Biochemist: A phenylalanine stands out among the helical residues at this site on hydrogenase 2 maturation endopeptidase, from the Bacteroidota/Chlorobiota group. The target sequence is: MKNNALLIIGIGNEFRSDDAAGLIAARKIRQLNLNGADVIENNGDGADLIEKWTGREKVILIDAVLSGSEPGTIHKFTAPGSIKPSELFKFSTHLFSVPQAIYLSASLGNLPKELIVYGIEASSFGPGTHISEEVEIAVNNIVNLVKKII

The starting design, a 65-residue minibinder, is: SKEEKMKEFLKELEELAKDPNATLKDAFEVFNYYLIIFIDVINEEEMDYFYQKFTEFLREKFFPQ

Predicted starting complex, target first:
Amino acid sequence: MKNNALLIIGIGNEFRSDDAAGLIAARKIRQLNLNGADVIENNGDGADLIEKWTGREKVILIDAVLSGSEPGTIHKFTAPGSIKPSELFKFSTHLFSVPQAIYLSASLGNLPKELIVYGIEASSFGPGTHISEEVEIAVNNIVNLVKKII
Amino acid sequence: SKEEKMKEFLKELEELAKDPNATLKDAFEVFNYYLIIFIDVINEEEMDYFYQKFTEFLREKFFPQ
């Protein structure tokens, strides 16, 4: 187990408005050229998440969520203890590939030692390539948080 | 029926287990297909069983020991 580089994964869909937030955050972080960080993008593919984070010591996920909070709210989760599968799928599977991957990875014993998820509260996932002002501010705040972690 | 679909799912996992070229992505495609079929049809215990069987398969095929 010898991969000391921080892995940052921006998750989203570039053509679904605020759902691009994680991708935009990843791109901004990549432009910083921070030593000790690897940055990748993910389109919600759980197998790819598990493949990329297996063997990593520390991983940060950045994703957009619609949970009913004010747009631009930043939610922070550290990979929690197990949740039963029956509780995971009261919601659409399309929006929950991250929780699915975390649950399966935890069950397999290959979860990173430290997994942090930043969820940016979205205004809308409607068609479009424009992110809302509140989400853009949240993206910039997360980029600054990541700079402090490295 | 949900019982027939569960048997089909388990058979698909057996076929993936035998296929040396099967990838983790292939496995997730099968799993997600049946998840969609099951999500509004099976109860909590059956959903837990579904996940358990997939986890056992993944451990055996892709994450041994």
């Amino acid at each position: 187990m010898k991969n000391n580089a921080l892995l940052i994964i921006g998750i989203g869909n570039e053509f679904r408005s605020d759902d691009a937030a994680g991708l935009i955050a990843a791109r901004k972080i990549r432009q910083l050229n921070l030593n000790g960080a690897d940055v990748i993008e993910n389109n919600g593919d759980g197998a790819d998440l598990i493949e990329k984070w297996t063997g990593r010591e520390k991983v940060i996920l950045i994703d957009a969520v619609l949970s009913g909070s004010e747009p631009g709210t930043i939610h922070k989760f550290t990979a929690p203890g197990s949740i039963k599968p029956s509780e995971l799928f009261k919601f659409s599977t399309h929006l929950f590939s991250v929780p699915q991957a975390i649950y399966l990875s935890a069950s397999l014993g290959n979860l990173p030692k430290e997994l942090i998820v930043y969820g940016i509260e979205a205004s809308s996932f409607g068609p479009g390539t424009h992110i809302s002002e509140e989400v853009e501010i949240a993206v910039n705040n997360i980029v600054n948080l990541v700079k402090k972690i490295i | 029926s949900k019982e027939e679909k569960m048997k089909e799912f388990l058979k698909e996992l057996e076929e993936l287990a035998k296929d040396p070229n099967a990838t983790l992505k292939d496995a997730f495609e099968v799993f997600n297909y049946y998840l969609i079929i099951f999500i509004d049809v099976i109860n909590e215990e059956e959903m837990d069983y579904f996940y358990q069987k997939f986890t056992e398969f993944l451990r055996e095929k892709f994450f041994p020991q």

Structural biologist: The structures here are computed, and every effect on binding is an estimate that no experiment has tested.

Biochemist: Suppose we change binder valine 41 to isoleucine. What happens to binding?

Structural biologist: Probably very little. Neither side chain makes steady contact with the target from this loop, so the starting sequence remains the working design.

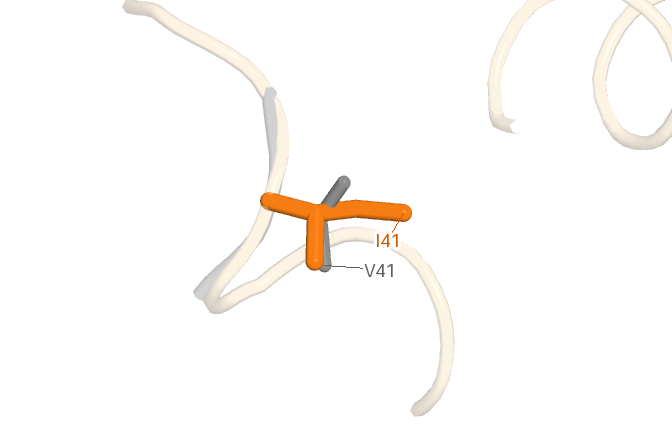
Valine 41 to isoleucine, with the old binder laid onto the new pose, the old side chain gray and the new orange; target residues, otherwise blue, are too distant to appear. Each close-up shows one of several predicted models, with close polar atoms joined by dashes; the text follows the consensus of the predictions, so the two can differ.

Biochemist: True or false: with isoleucine 36 to valine, the binder no longer binds as well as the working design.

Structural biologist: False; predicted binding is about the same. Neither residue steadily touches the target, though binder Met47 loses its contact with target Pro85. Ile36 stays.

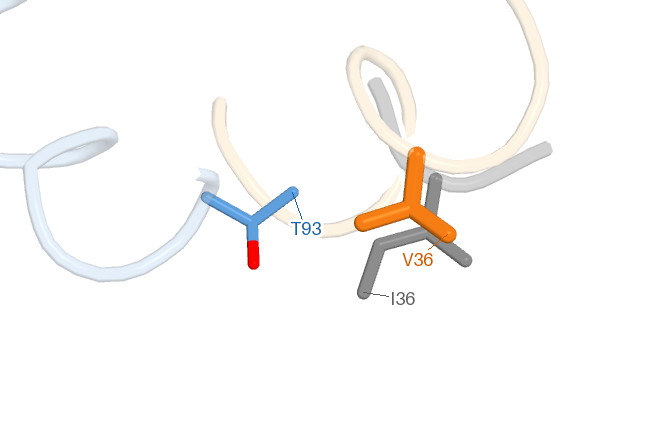
Isoleucine 36 to valine, near target Thr93.

Biochemist: Does glutamate 44 to methionine gain affinity?

Structural biologist: No, modelled affinity is essentially unchanged. Both side chains rest against target Ser86, suggesting that the charge matters little there. Glu44 stays.

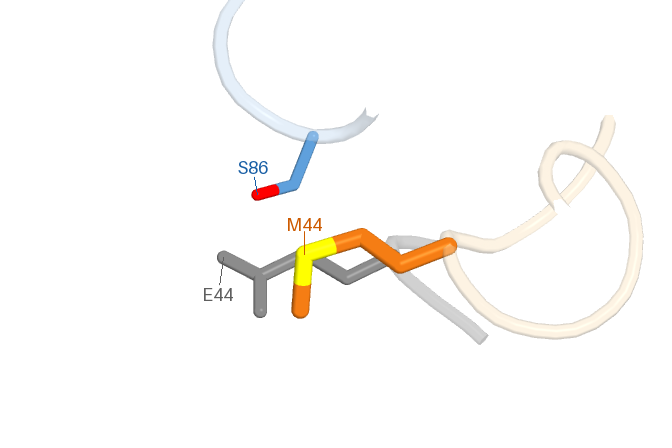
Glutamate 44 to methionine, beside target Ser86.

Biochemist: Suppose we change phenylalanine 63 to proline. What happens?

Structural biologist: Binding probably weakens greatly, so the edit is dropped. Phe63, in a binder loop, lies against target Leu108, while the variant has no reliable pose. Proline may both remove hydrophobic cover and constrain the loop.

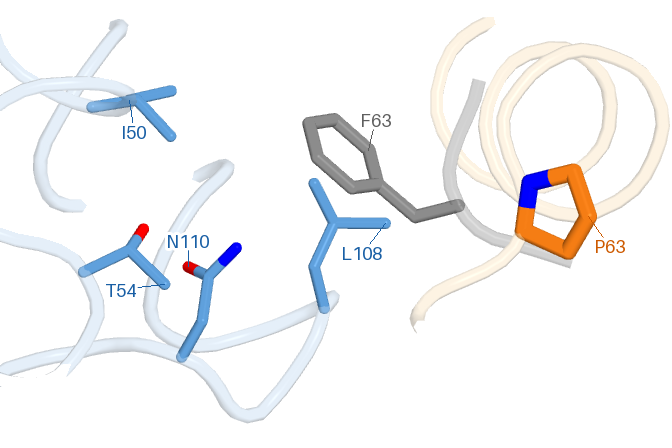
Phenylalanine 63 to proline, with target Ile50, Thr54, Leu108 and Asn110.

Biochemist: True or false: combining phenylalanine 28 to leucine, asparagine 32 to glutamate and glutamate 44 to serine weakens binding.

Structural biologist: True, as predicted by the models, and none is kept. In the working design, Phe28 meets target Gly46, Ala47, Ile50 and Leu104, binder Asn32 hydrogen-bonds to target Gln100, and binder Glu44 touches target Ser86. The variant's placement is uncertain, and no single edit can be blamed.

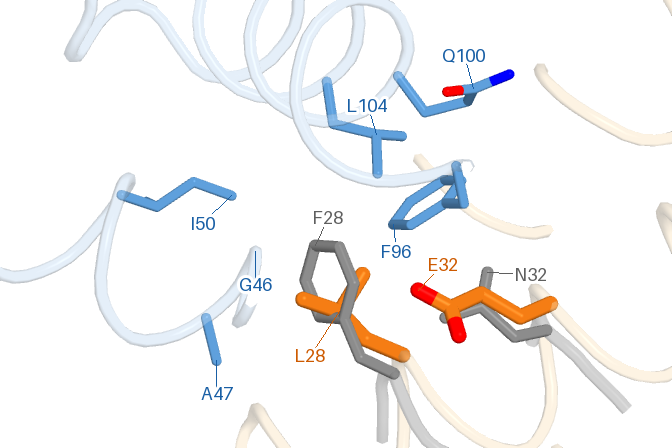
Phenylalanine 28 to leucine and asparagine 32 to glutamate, with target Ala47, Ile50, Gln100 and Leu104.

Biochemist: Is threonine 55 to valine a gain-of-affinity edit?

Structural biologist: Yes, predicted affinity improves, and Val55 joins the working design. Both residues touch target Ser107 from the binder's third helix. Valine keeps the branched shape but swaps a hydroxyl for a methyl, which is plausibly easier to bury against this leucine-bearing target helix.

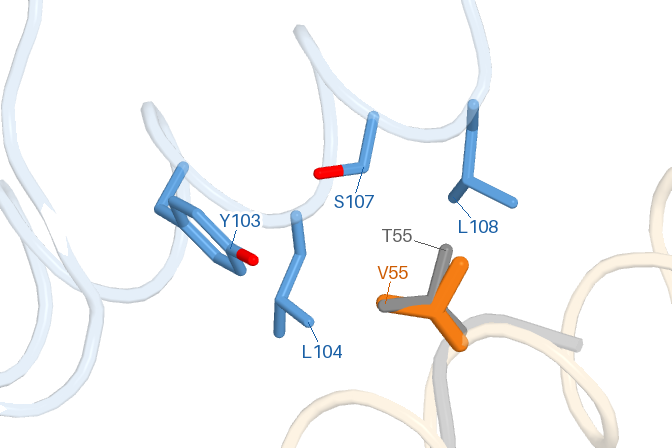
Threonine 55 to valine, with target Tyr103, Leu104, Ser107 and Leu108.

Biochemist: Suppose a trial brings together lysine 11 to glutamate, asparagine 32 to methionine and isoleucine 36 to aspartate. What then?

Structural biologist: Binding likely improves, and all three carry forward. On the binder's second helix, Met32 replaces a hydrogen bond to target Gln100 with packing against that residue and target Ser97. Binder positions 11 and 36 have no steady contact before or after. Binder Phe28 gains target Ser97 and Ala101, while target Leu104 exchanges binder Tyr51 for Phe31. Broader packing may explain the gain, but the edits aren't separated.

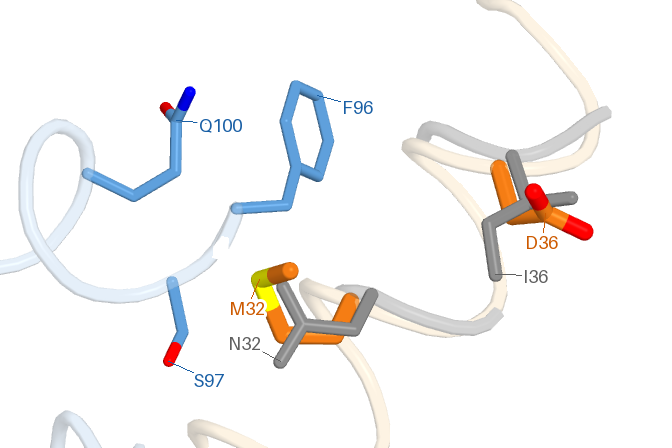
Asparagine 32 to methionine and isoleucine 36 to aspartate, with target Phe96, Ser97 and Gln100.

Biochemist: True or false: leucine 35 to tyrosine, phenylalanine 54 to leucine and arginine 59 to lysine together reduce binding.

Structural biologist: True, and the predicted loss is large, so all are dropped. Tyr35 still touches target Gln100, adding a hydrogen bond to it and a contact with target Phe89. Leu54 meets target Leu104 with a smaller side chain, and binder Tyr51 regains that neighbour. Lys59 touches target Leu108 but lacks arginine's hydrogen bond to the backbone of target Ser107. Losing that bond or the aromatic ring could be costly.

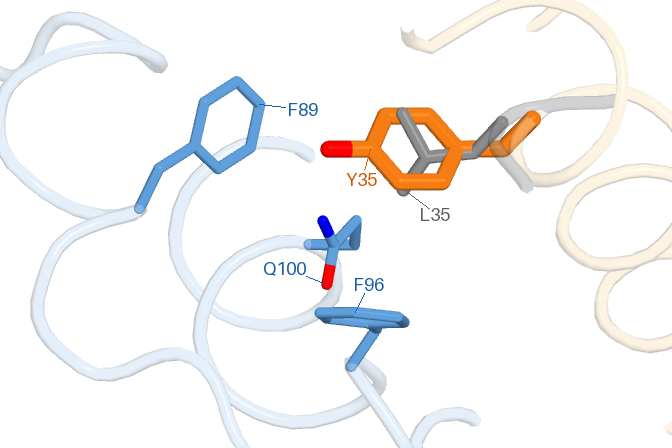
Leucine 35 to tyrosine, with target Phe89, Phe96 and Gln100.

Biochemist: Does affinity rise with leucine 35 to tyrosine, isoleucine 39 to valine and valine 41 to isoleucine?

Structural biologist: No, computed affinity falls, and the working design stands. Tyr35 touches target Gln100 as leucine does, binder position 41 remains out of contact, and binder Tyr51 again picks up target Leu104. The shorter Val39 no longer reaches target Phe89, a possible cause that this trial doesn't isolate.

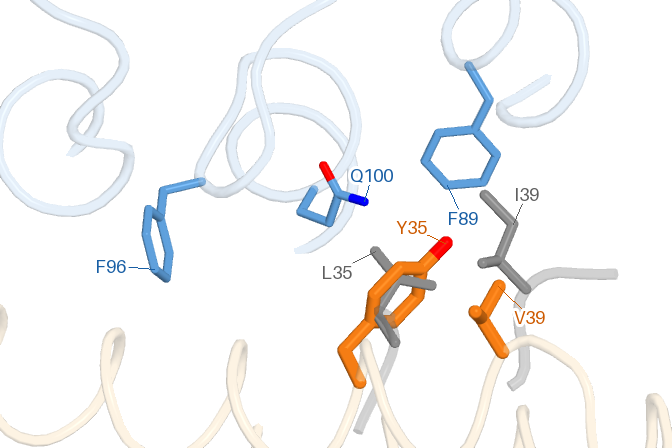
Leucine 35 to tyrosine and isoleucine 39 to valine, with target Phe89, Phe96 and Gln100.

Biochemist: Suppose we change phenylalanine 28 to isoleucine. How does binding respond?

Structural biologist: It likely improves, and Ile28 is kept. The phenylalanine spreads over target Gly46, Ala47, Ser97, Gln100, Ala101 and Leu104, whereas isoleucine sits against target Ala47 and Phe96. Binder Phe31 moves from target Gln100 and Leu104 to Phe89, binder Met32 leaves target Gln100 and gains Thr93, and binder Lys25 adds target Ala47. The compact, branched side chain seems to let the helix settle differently.

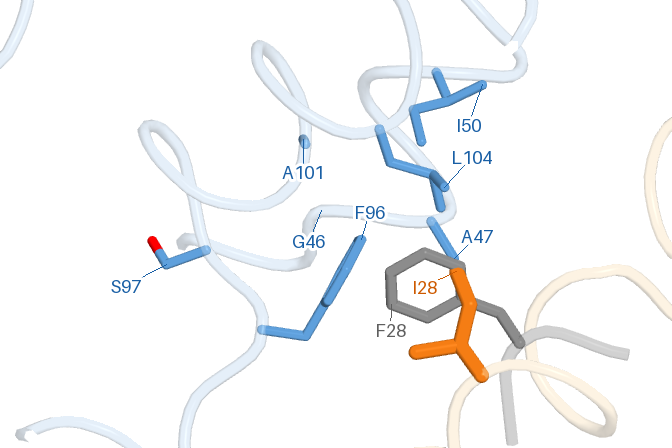
Phenylalanine 28 to isoleucine, with target Ala47, Ile50, Phe96 and Leu104.

Biochemist: True or false: with leucine 35 to asparagine, tyrosine 51 to arginine and phenylalanine 63 to tyrosine, binding falls below the working design's.

Structural biologist: True, far below in the prediction, so none is kept. Binder Leu35 normally touches target Phe89 and Thr93, and binder Phe63 covers target Ile50 and Leu108. Binder Tyr51 nestles among target Pro85, Phe89, Tyr103 and Leu104 and hydrogen-bonds to target Ser107. The variant can't be placed reliably; more polar groups probably suit these oily patches poorly.

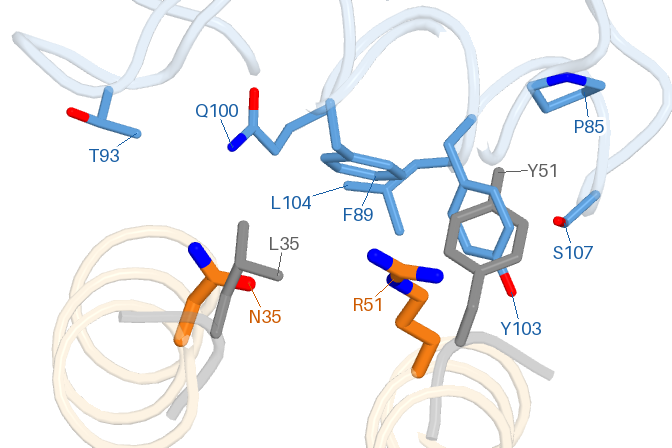
Tyrosine 51 to arginine and leucine 35 to asparagine, with target Pro85, Phe89, Thr93, Tyr103 and Ser107.

Biochemist: Is there an affinity gain from isoleucine 28 to arginine, leucine 58 to phenylalanine and phenylalanine 63 to histidine?

Structural biologist: No, expected affinity drops sharply, and the edits are discarded. All three original residues make hydrophobic contacts, binder Leu58 with target Leu104 and Leu108. No trustworthy pose emerges, so charge, crowding and polarity all remain possible explanations.

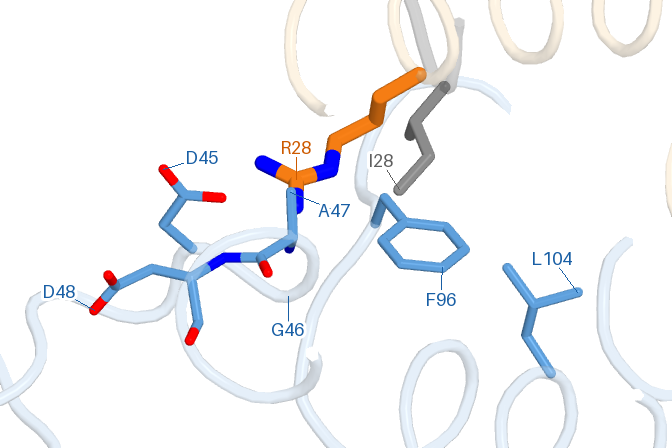
Isoleucine 28 to arginine, with the variant laid onto the earlier pose, near target Asp45, Ala47, Asp48 and Phe96.

Biochemist: Suppose we introduce isoleucine 28 to glycine, leucine 58 to threonine and phenylalanine 63 to leucine. What follows?

Structural biologist: Binding probably becomes much weaker, and the working design stays. The pose is again uncertain. Each edit shrinks a side chain that covers nonpolar target surface, and glycine may also loosen the binder's helix.

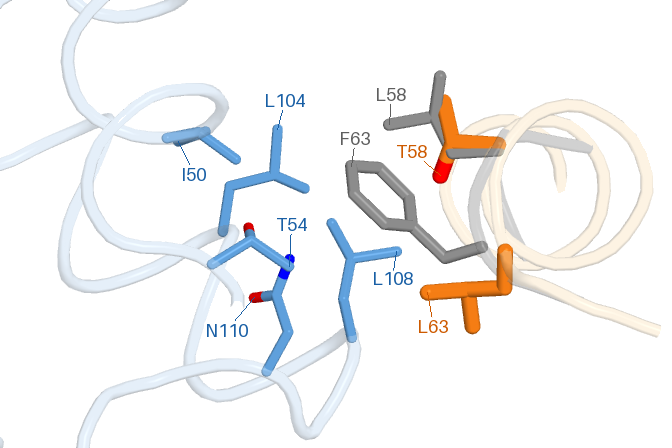
Phenylalanine 63 to leucine and leucine 58 to threonine, with the variant laid onto the earlier pose, near target Ile50, Leu104 and Leu108.

Biochemist: True or false: alanine 22 to valine weakens binding.

Structural biologist: False; modelled binding holds about level. This binder loop position has no steady target contact either way. Binder Ile39 trades target Lys90 for Phe89, and binder Phe54 loses target Leu104, with little apparent consequence. Ala22 stays.

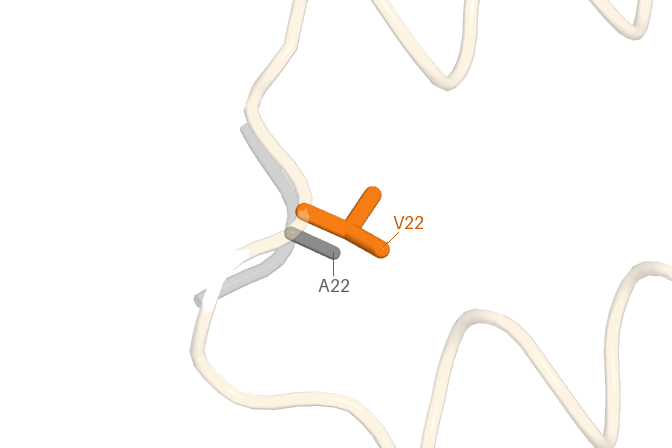
Alanine 22 to valine, with no target residue near enough to draw.

Biochemist: Is leucine 35 to tyrosine, on its own, a gain-of-affinity edit?

Structural biologist: No, predicted affinity is about the same, so Leu35 stays. Tyrosine keeps the contact with target Phe89 and hydrogen-bonds to its backbone. However, binder positions 32, 35 and 39 all lose target Thr93, and binder Ile39 also loses target Lys90. The new bond may simply offset the lost packing.

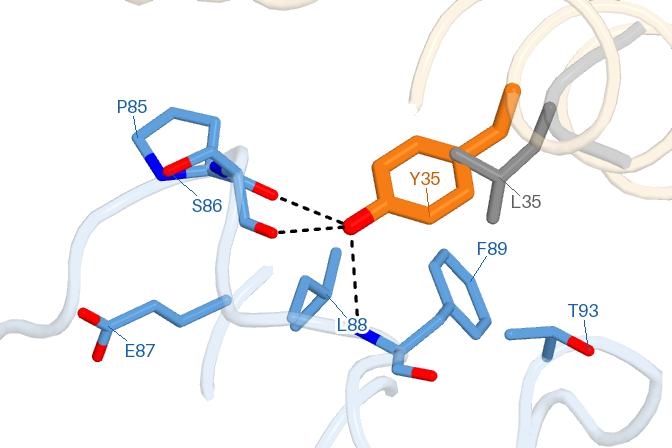
Leucine 35 to tyrosine, with target Pro85, Ser86, Phe89 and Thr93.

Biochemist: Suppose we change phenylalanine 31 to serine. What happens to binding?

Structural biologist: It probably weakens severely, so Phe31 stays. Its ring rests against target Phe89, and the serine variant finds no convincing pose. A small polar side chain presumably can't replace that aromatic packing.

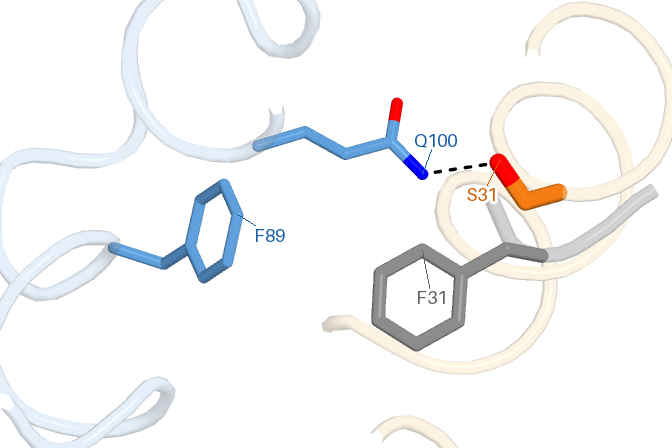
Phenylalanine 31 to serine, with target Phe89 and Gln100.

Biochemist: Which design comes out best overall?

Structural biologist: The one carrying Glu11, Ile28, Met32, Asp36 and Val55. It is predicted to bind far better than the start, with a confidently modelled interface. Its sequence is: SKEEKMKEFLEELEELAKDPNATLKDAIEVFMYYLDIFIDVINEEEMDYFYQKFVEFLREKFFPQ

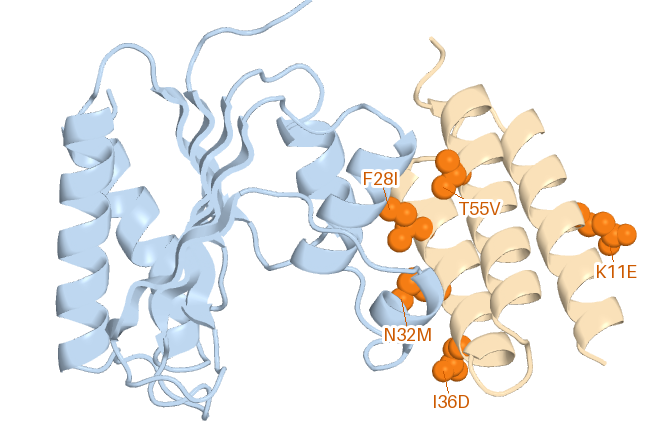
The whole final complex, with the target pale blue, the binder pale orange and side chains that differ from the start as orange spheres.

Biochemist: So what does this target want from a binder?

Structural biologist: The predictions favor two largely hydrophobic helix faces with a few polar anchors. On the binder's second helix, they prefer isoleucine to phenylalanine at 28, against target Ala47 and Phe96, and an aromatic ring at 31, against target Phe89. Binder Leu24, Met32, Leu35 and Ile39 extend that surface, and binder Lys25 forms a salt bridge with target Asp45. In the final model, binder Asp36 hydrogen-bonds to target Thr93 and His94, though its own contribution is unknown.

From the third helix onward, they favor binder Tyr51, Phe54, Val55, Leu58 and Phe63 covering the target helix that runs through Tyr103 to Leu108, with binder Arg59 bonding to the backbone of target Ser107. The single edits at binder positions 22, 41 and 44 make little difference. The predictions argue against serine at 31 and proline at 63 and, less directly because the edits come in groups, against shrinking several contact residues at once or making them more polar.